# An antibody Fv against prefoldin subunit beta

The Fv covers a helical surface of prefoldin subunit beta, formed by one stretch near the target's N-terminus and another near its C-terminus. The surface is largely polar, with glutamines, asparagines, arginines and glutamates set among a few hydrophobic side chains.

Target sequence: MEQQLQSIVQELQIIRGQIQSLTAQFNEVSLTIEALNNQSPDRSVYRALGGVLLEVEDRESLANDLASTKETLETHLSNLNEREEELRDQYKVATENAD

Starting design: VH: QVQLVQSGAEVKKPGASVKVSCKASGYTFTDSFMNWMRQAPGQGLEWMGDINPASGLATYADKFQGRVTFTLDTSISTAYMELSRLRSDDTAVYYCARENLSGDHFNQSFDIWGQGTLVTVSS VL: DVVMTQSPLSLPVTLGQPASISCRSSQSLLNSLGGNYLHWYLQKPGQSPQLLIYLASNRASGVPDRFSGSGSGTDFTLKISRVEAEDVGVYYCMQALYMPYTFGQGTKLEIK

This is the structural model for those sequences.
Amino acid sequence: MEQQLQSIVQELQIIRGQIQSLTAQFNEVSLTIEALNNQSPDRSVYRALGGVLLEVEDRESLANDLASTKETLETHLSNLNEREEELRDQYKVATENAD
Amino acid sequence: QVQLVQSGAEVKKPGASVKVSCKASGYTFTDSFMNWMRQAPGQGLEWMGDINPASGLATYADKFQGRVTFTLDTSISTAYMELSRLRSDDTAVYYCARENLSGDHFNQSFDIWGQGTLVTVSS
Amino acid sequence: DVVMTQSPLSLPVTLGQPASISCRSSQSLLNSLGGNYLHWYLQKPGQSPQLLIYLASNRASGVPDRFSGSGSGTDFTLKISRVEAEDVGVYYCMQALYMPYTFGQGTKLEIK
């Protein structure tokens, strides 16, 4: 009982931390896509790789990469939000049974 | 500048409800869980619960379950706390606080707090 | 609920002298990720709480290095190496491992 409640709470903390981290990444990618779409086609775009800025030759390929990343983050966030809801339900049941 | 600004002080009668707002600025509202605490006059701090601003899912401390509701309006970066069926022992300063975005990883520390909203419940 | 017990509850200190505040948890705050989920806050008179130390020993942004935290499991300490006038207020420890998150009773630091 107490061990079960401890396990639920610890996993819930892990999941909520992952949600917070991935939401920030999703928001960053979304803003990057928006900025890329609004930028003049004749202005240079750079990608940061390992502390170096590399000019992007193919903006369409970059846009596709960003869209793919956004989609992956959305899927992971959807799974994490479902898991959070499951853990909250388990927590509620565990506290009711402990009473 | 990262900031949480809360609505002004309220005076309520027992049995009423109160809704406190908390407006975020200087950061992306959905990046951080929002937490609510209260502090009775001359007393310590009490955690009331939190809400995931991206999903709208809330967790309430058992003590407040059934009386408190957390809601959001993400279009104006604002969180709300509504406490119903007020009693005189609900007299307190109510705080919103965001979870720390500056930490190395998720740790449930609160690095930015609102200025507090005094709710007085008296007959 | 996890009970957090602070000692002392009242702490008069002479300017420039060290101060030490103890916080004890009724359950271990060390989790499977290897962290101690214990945080310290200062509430200056008339102000909201401010974060000083997170995860037992990490100073929050802008916190002077005269503040340090230590401890593990159930016993934690906040130290101020040289107390300044701006350090006046109530210090709270908080555990953030088990819901509901819970605070200590507070330690009121005053200049003697």
């Amino acid at each position: 009982m107490e061990q079960q409640l401890q396990s639920i709470v610890q996993e819930l903390q892990i999941i909520r931390g992952q949600i917070q981290s991935l939401t920030a990444q999703f928001n960053e990618v979304s803003l990057t896509i928006e900025a890329l779409n609004n930028q003049s086609p004749d202005r240079s775009v750079y990608r940061a790789l390992g502390g170096v800025l590399l000019e992007v030759e193919d903006r369409e390929s970059l846009a596709n990469d960003l869209a793919s990343t956004k989609e992956t983050l959305e899927t992971h966030l959807s799974n994490l939000n479902e898991r959070e809801e499951e853990l909250r339900d388990q927590y509620k049941v565990a506290t009711e049974n402990a009473d | 500048q990262v900031q949480l600004v809360q609505s002004g002080a309220e005076v309520k009668k027992p049995g009423a409800s109160v809704k406190v707002s908390c407006k975020a600025s200087g950061y992306t509202f959905t990046d951080s869980f929002m937490n609510w605490m209260r502090q009775a006059p001359g007393q310590g701090l009490e955690w009331m619960g939190d809400i995931n601003p991206a999903s709208g899912l809330a967790t309430y401390a058992d003590k407040f379950q059934g009386r408190v509701t957390f809601t959001l309006d993400t279009s104006i970066s604002t969180a709300y706390m509504e406490l119903s069926r007020l009693r005189s022992d609900d007299t307190a300063v109510y705080y919103c606080a965001r979870e720390n975005l500056s930490g190395d990883h998720f740790n449930q520390s609160f690095d930015i707090w609102g200025q507090g909203t005094l709710v007085t419940v008296s007959s | 609920d996890v009970v957090m017990t602070q000692s002392p509850l009242s702490l008069p200190v002479t300017l420039g002298q060290p101060a030490s505040i103890s916080c004890r948890s009724s359950q271990s705050l060390l989790n499977s990720l290897g962290g101690n989920y214990l945080h310290w806050y200062l509430q200056k008179p008339g102000q909201s709480p401010q974060l000083l130390i997170y995860l037992a020993s990490n100073r929050a942004s802008g916190v002077p290095d005269r503040f340090s935290g230590s401890g593990s499991g159930t016993d934690f300490t906040l130290k101020i190496s040289r107390v300044e006038a701006e350090d006046v207020g109530v210090y709270y420890c908080m555990q953030a491992l088990y819901m509901p998150y819970t605070f200590g009773q507070g330690t009121k630091l005053e200049i003697k």

Residues are numbered sequentially along each chain, not by an antibody numbering scheme. All structures and binding outcomes here are computed predictions, not laboratory measurements. Each variant is made from the working design, meaning the best so far, and is compared with it.

## 1. Light Tyr37→Phe

Light Tyr37→Phe leaves predicted binding about the same, and the working design keeps tyrosine. Either ring at this CDR-L1 position rests against target Gln13, which suggests that the hydroxyl adds little in the starting design.

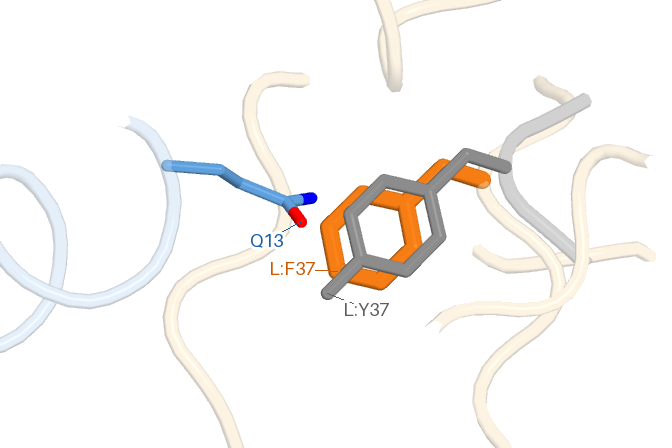
Light Tyr37→Phe beside target Gln13, with the old side chain in gray, the new one in orange and the target in blue. Here and below, any dashes link polar atoms that lie close in one sampled model; a bond that most other predictions lack is treated as absent in the text.

## 2. Heavy Phe33→Tyr

Heavy Phe33→Tyr is predicted to boost binding greatly and is carried forward. In CDR-H1, phenylalanine lies against target Arg16, Ile19 and Gln20, with a backbone hydrogen bond to Gln20. Tyrosine lies against target Arg16, Gln20 and Glu84, and hydrogen-bonds to Glu84.

Pairing a hydroxyl with a carboxylate probably lets this ring tie the two helical stretches together. The light chain may contribute too, as its Leu33 now meets target Gln10 and its Tyr37 gains a hydrogen bond to target Gln13.

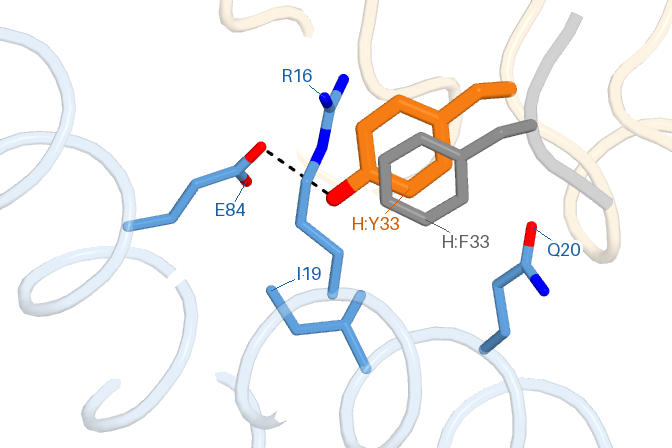
Heavy Phe33→Tyr among target Arg16, Ile19, Gln20 and Glu84.

## 3. Heavy Tyr33→Arg

Heavy Tyr33→Arg ranks far worse, so tyrosine stays. The variant cannot be placed reliably on the target, leaving no new contacts to read. Arginine could in principle pair with target Glu84, but it gives up the aromatic ring and would bring a positive charge near target Arg16. Either change could underlie the result.

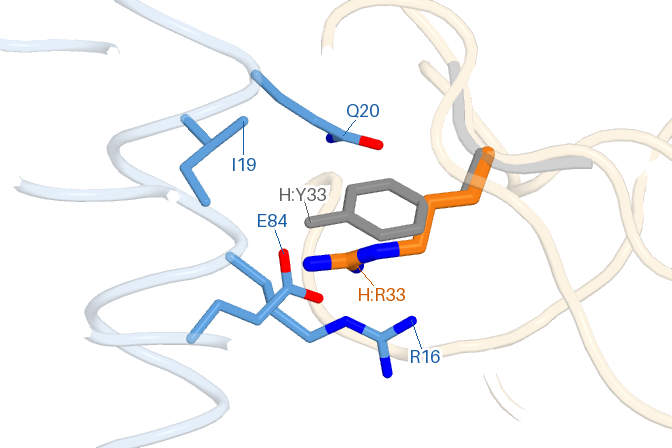
Heavy Tyr33→Arg laid onto the working design's pose, with target Arg16, Ile19, Gln20 and Glu84.

## 4. Heavy Asp31→Lys

With heavy Asp31→Lys, predicted binding is far weaker, and the edit is dropped. Aspartate in this CDR-H1 position touches target Ala24 and hydrogen-bonds to target Asn27, whereas lysine keeps only the Ala24 contact.

Heavy Glu99 gains a salt bridge to target Arg16, but heavy Tyr33 no longer packs against target Gln20, light Leu33 leaves target Gln10, and light Tyr37 loses its hydrogen bond to target Gln13. The long, positive side chain seems to disturb the fit well beyond its own site.

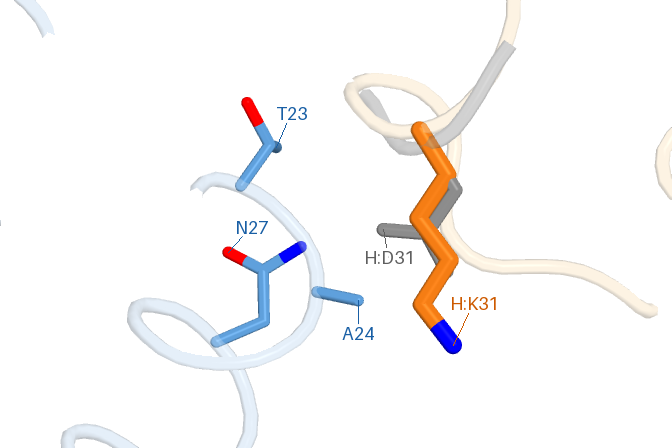
Heavy Asp31→Lys near target Thr23, Ala24 and Asn27.

## 5. Light Tyr101→Arg

Light Tyr101→Arg is predicted to destabilize the complex and is not kept. The CDR-L3 tyrosine hydrogen-bonds to target Arg16. Its replacement sets a second positive charge beside that residue, making repulsion a likely cause.

Heavy Tyr33, heavy Phe106 and light Leu33 also lose their packing against target Gln20, Arg16 and Gln10, respectively. A new salt bridge from heavy Glu99 to target Arg16 and contact between heavy Leu101 and target Gln20 do not make up the difference.

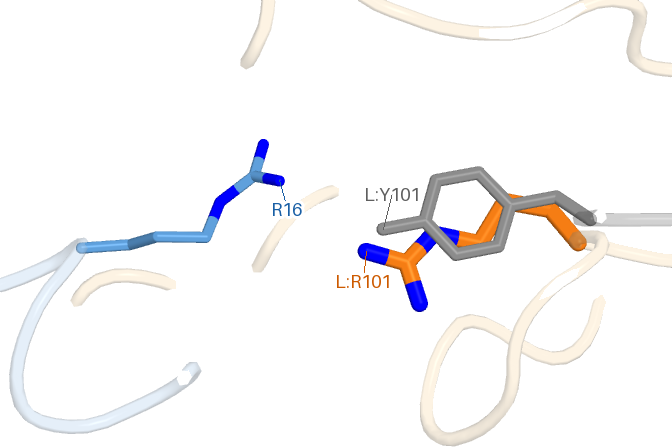
Light Tyr101→Arg next to target Arg16.

## 6. Heavy Leu57→Ile

Heavy Leu57→Ile ranks worse, and leucine remains. From CDR-H2, leucine lies across target Glu84, Glu85 and Arg88, while isoleucine only grazes target Asn81 and Glu85. Heavy Tyr33 also loses its packing against target Gln20, although heavy Glu99 pairs with target Arg16. The two side chains are isomers, so shape is the probable issue: branching nearer the backbone seems to fit this patch less well.

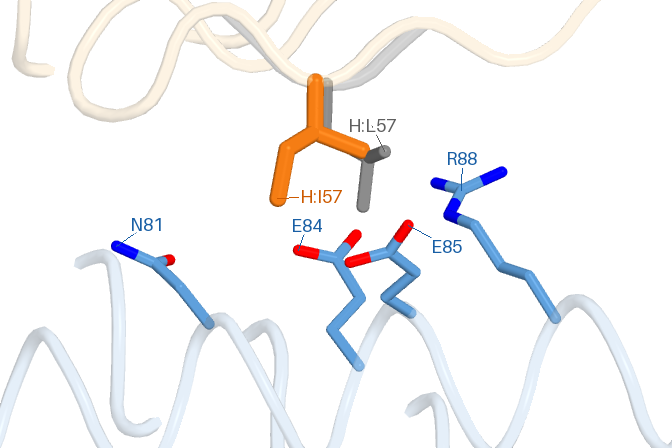
Heavy Leu57→Ile with target Asn81, Glu84, Glu85 and Arg88.

## 7. Heavy Tyr33→Asp

Heavy Tyr33→Asp is predicted to diminish binding sharply and is set aside. No trustworthy arrangement of the complex emerges. Aspartate might complement target Arg16, but it is probably too short to replace the ring's packing, and its charge would oppose target Glu84, the tyrosine's hydrogen-bond partner.

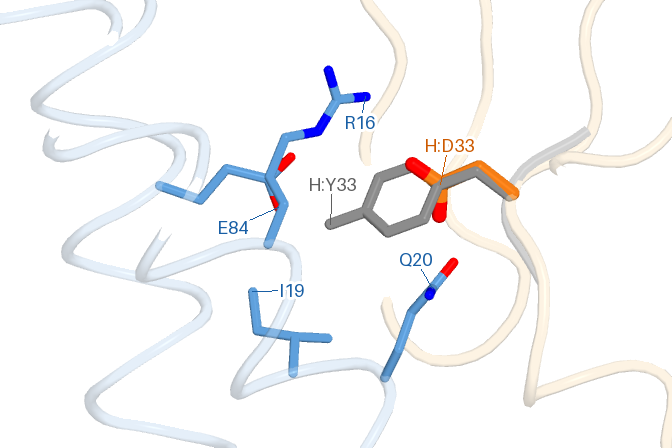
Heavy Tyr33→Asp overlaid on the working design's pose, with target Arg16, Ile19, Gln20 and Glu84.

## 8. Heavy Tyr33→Asn

Predicted binding is far weaker with heavy Tyr33→Asn, so the working design is unchanged. Again the Fv's placement is too uncertain to interpret. Because asparagine is neutral and can hydrogen-bond, unfavorable charge alone cannot account for the results here. Arginine, aspartate and asparagine all lack the ring shared by phenylalanine and tyrosine, which points to aromatic packing as the main need.

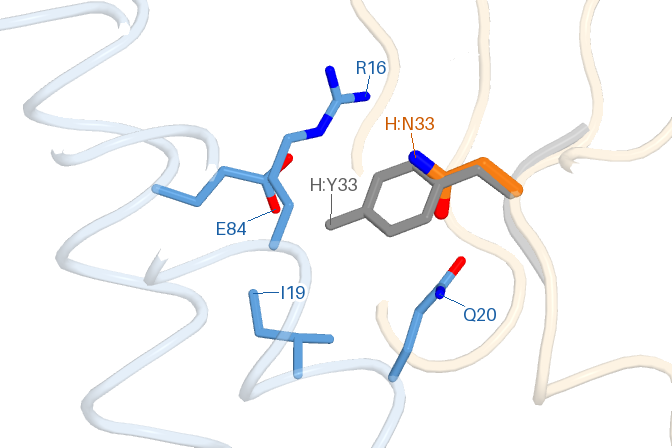
Heavy Tyr33→Asn superimposed on the working design's pose, with target Arg16, Ile19, Gln20 and Glu84.

## 9. Light Tyr98→Glu

Light Tyr98→Glu ranks far worse and is discarded. This CDR-L3 tyrosine sits against target Val9 and Tyr91, a hydrophobic part of the site. The glutamate variant yields no dependable structure of the complex, but a charged carboxylate is plausibly a poor substitute for a broad ring on such a patch.

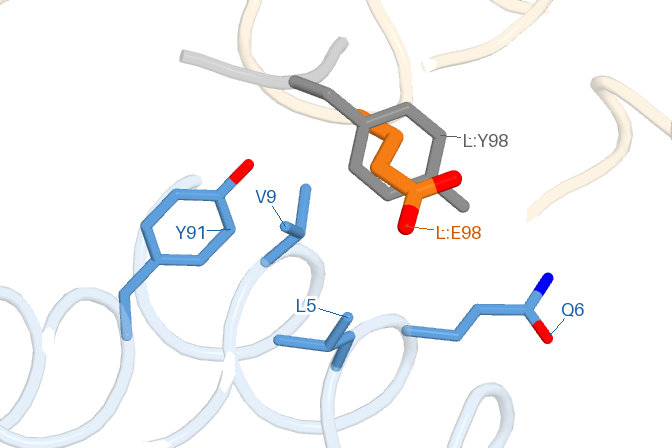
Light Tyr98→Glu with target Leu5, Gln6, Val9 and Tyr91.

## 10. Heavy Ala54→Asn

Heavy Ala54→Asn is predicted to stabilize the complex and joins the working design. Alanine at this CDR-H2 position merely brushes target Thr23. Asparagine reaches target Asn81 and forms a hydrogen bond. Amides can both donate and accept such bonds, and this added polar link probably explains the gain.

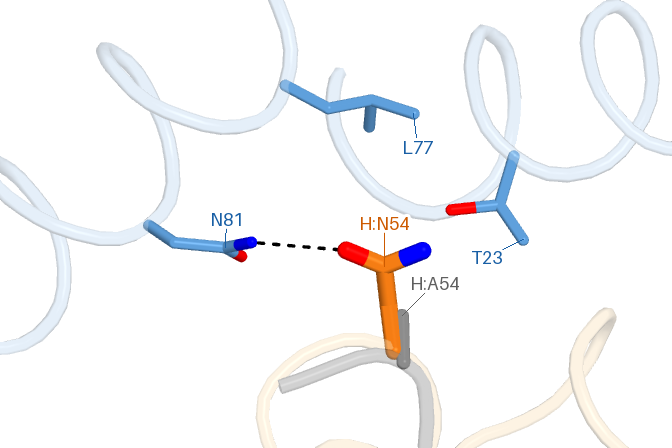
Heavy Ala54→Asn near target Thr23, Leu77 and Asn81.

## 11. Heavy Asn54→Leu

With heavy Asn54→Leu, predicted binding is weaker, and asparagine is retained. Leucine trades the hydrogen bond to target Asn81 for hydrophobic contact with target Leu77. Target Arg88 meanwhile loses its backbone hydrogen bond with heavy Ala58 and gains a salt bridge to heavy Asp50. Between side chains of similar size, the polar pairing appears to be worth more here.

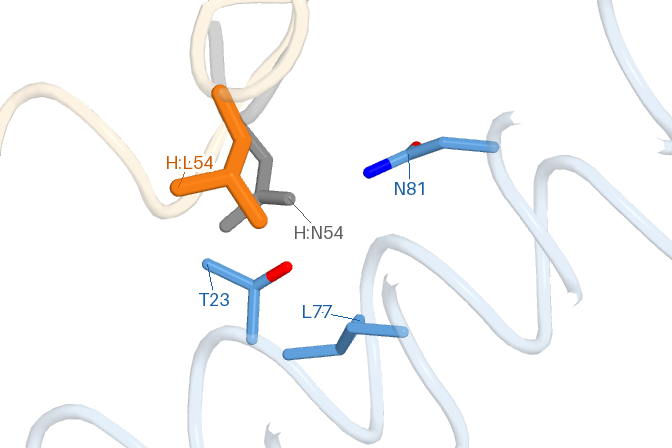
Heavy Asn54→Leu near target Thr23, Leu77 and Asn81.

## 12. Heavy Asp31→Asn

Heavy Asp31→Asn ranks better and is carried forward. Both residues touch target Ala24 and hydrogen-bond to target Asn27, so the contacts do not explain the gain. Taken with the lysine variant, the result suggests that a short, neutral, polar side chain suits this position and that the negative charge is unnecessary.

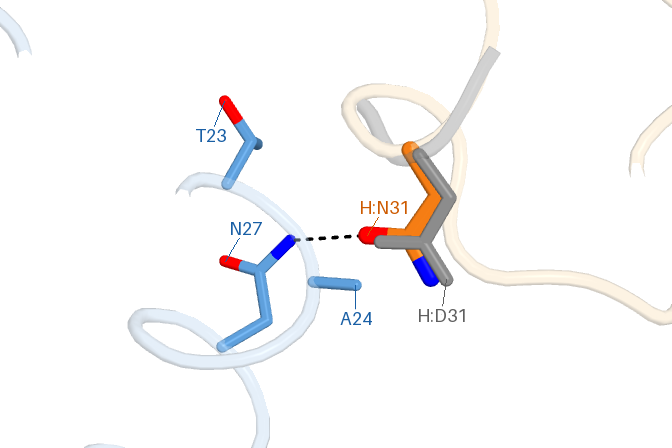
Heavy Asp31→Asn beside target Thr23, Ala24 and Asn27.

## 13. Heavy Ser32→Thr

Heavy Ser32→Thr makes no appreciable difference to predicted binding, so serine stays. In CDR-H1, serine has only a glancing contact with target Gln20, while threonine hydrogen-bonds to it. An extra hydrogen bond need not bring a net gain, perhaps because it replaces bonds to water.

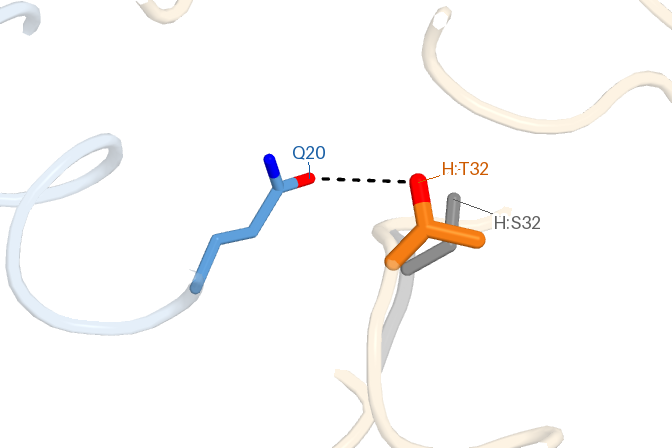
Heavy Ser32→Thr next to target Gln20.

## 14. Heavy Asp50→Trp

Heavy Asp50→Trp is predicted to diminish binding and is not adopted. The CDR-H2 aspartate forms a salt bridge with target Arg16, whereas tryptophan presses against target Leu12 and Arg16. Heavy Glu99 picks up a salt bridge to that arginine, but heavy Tyr33 loses its backbone hydrogen bond to target Gln20. The added bulk seems a poor exchange for a compact, well-placed negative charge.

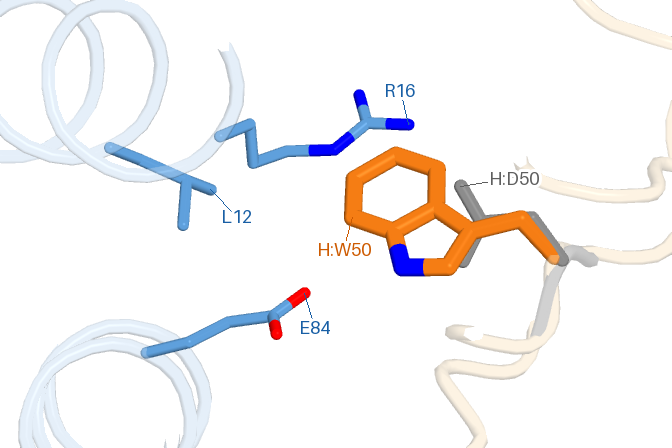
Heavy Asp50→Trp with target Leu12, Arg16 and Glu84.

## 15. Heavy Leu57→Thr

Heavy Leu57→Thr ranks worse, leaving leucine in place. Threonine touches and hydrogen-bonds to target Glu85 but gives up leucine's contacts with target Glu84 and Arg88. Like isoleucine, it branches close to the backbone and covers less of the patch. Leucine probably benefits from reaching the nonpolar stems of these charged residues.

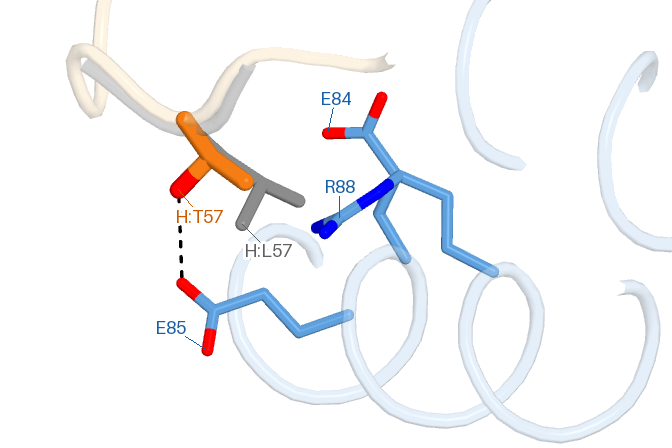
Heavy Leu57→Thr with target Glu84, Glu85 and Arg88.

## The final design

The best design overall carries heavy Asp31→Asn/Phe33→Tyr/Ala54→Asn and an unchanged light chain. It ranks far better than the start, and its interface is predicted with confidence.

Final design: VH: QVQLVQSGAEVKKPGASVKVSCKASGYTFTNSYMNWMRQAPGQGLEWMGDINPNSGLATYADKFQGRVTFTLDTSISTAYMELSRLRSDDTAVYYCARENLSGDHFNQSFDIWGQGTLVTVSS VL: DVVMTQSPLSLPVTLGQPASISCRSSQSLLNSLGGNYLHWYLQKPGQSPQLLIYLASNRASGVPDRFSGSGSGTDFTLKISRVEAEDVGVYYCMQALYMPYTFGQGTKLEIK

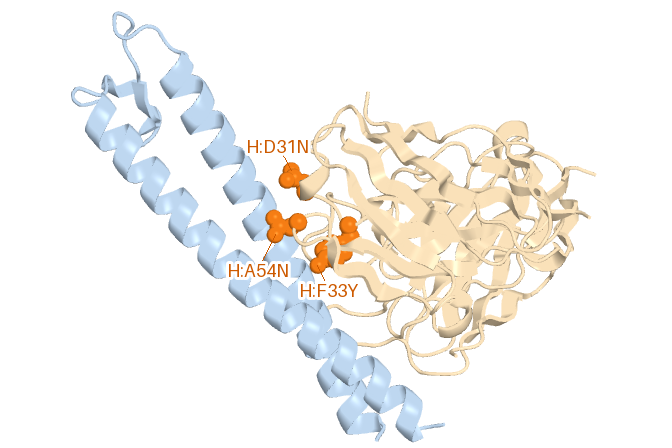
The whole final complex, with the target in pale blue, the Fv in pale orange and the side chains that differ from the start as orange spheres.

## What this target wants from a binder

At the center of the site, the predictions favor tyrosine at heavy 33, with its ring against target Arg16 and Gln20 and a hydrogen bond to target Glu84. Target Arg16 is also served by aspartate at heavy 50 and by heavy Phe106, a position not varied here. Nearby, tyrosine is preferred to arginine at light 101.

Around this center, the predictions favor asparagine at heavy 31 and heavy 54, hydrogen-bonded to target Asn27 and Asn81, respectively. They also favor leucine at heavy 57, spanning target Glu84, Glu85 and Arg88, and tyrosine at light 98 against target Val9. Light 37 and heavy 32 each tolerate the conservative edit tried.

The predictions argue against losing the ring at heavy 33 or light 98, placing a positive charge at heavy 31 or light 101, using a β-branched residue at heavy 57, and trading the polar pairings at heavy 50 or heavy 54 for hydrophobic contact.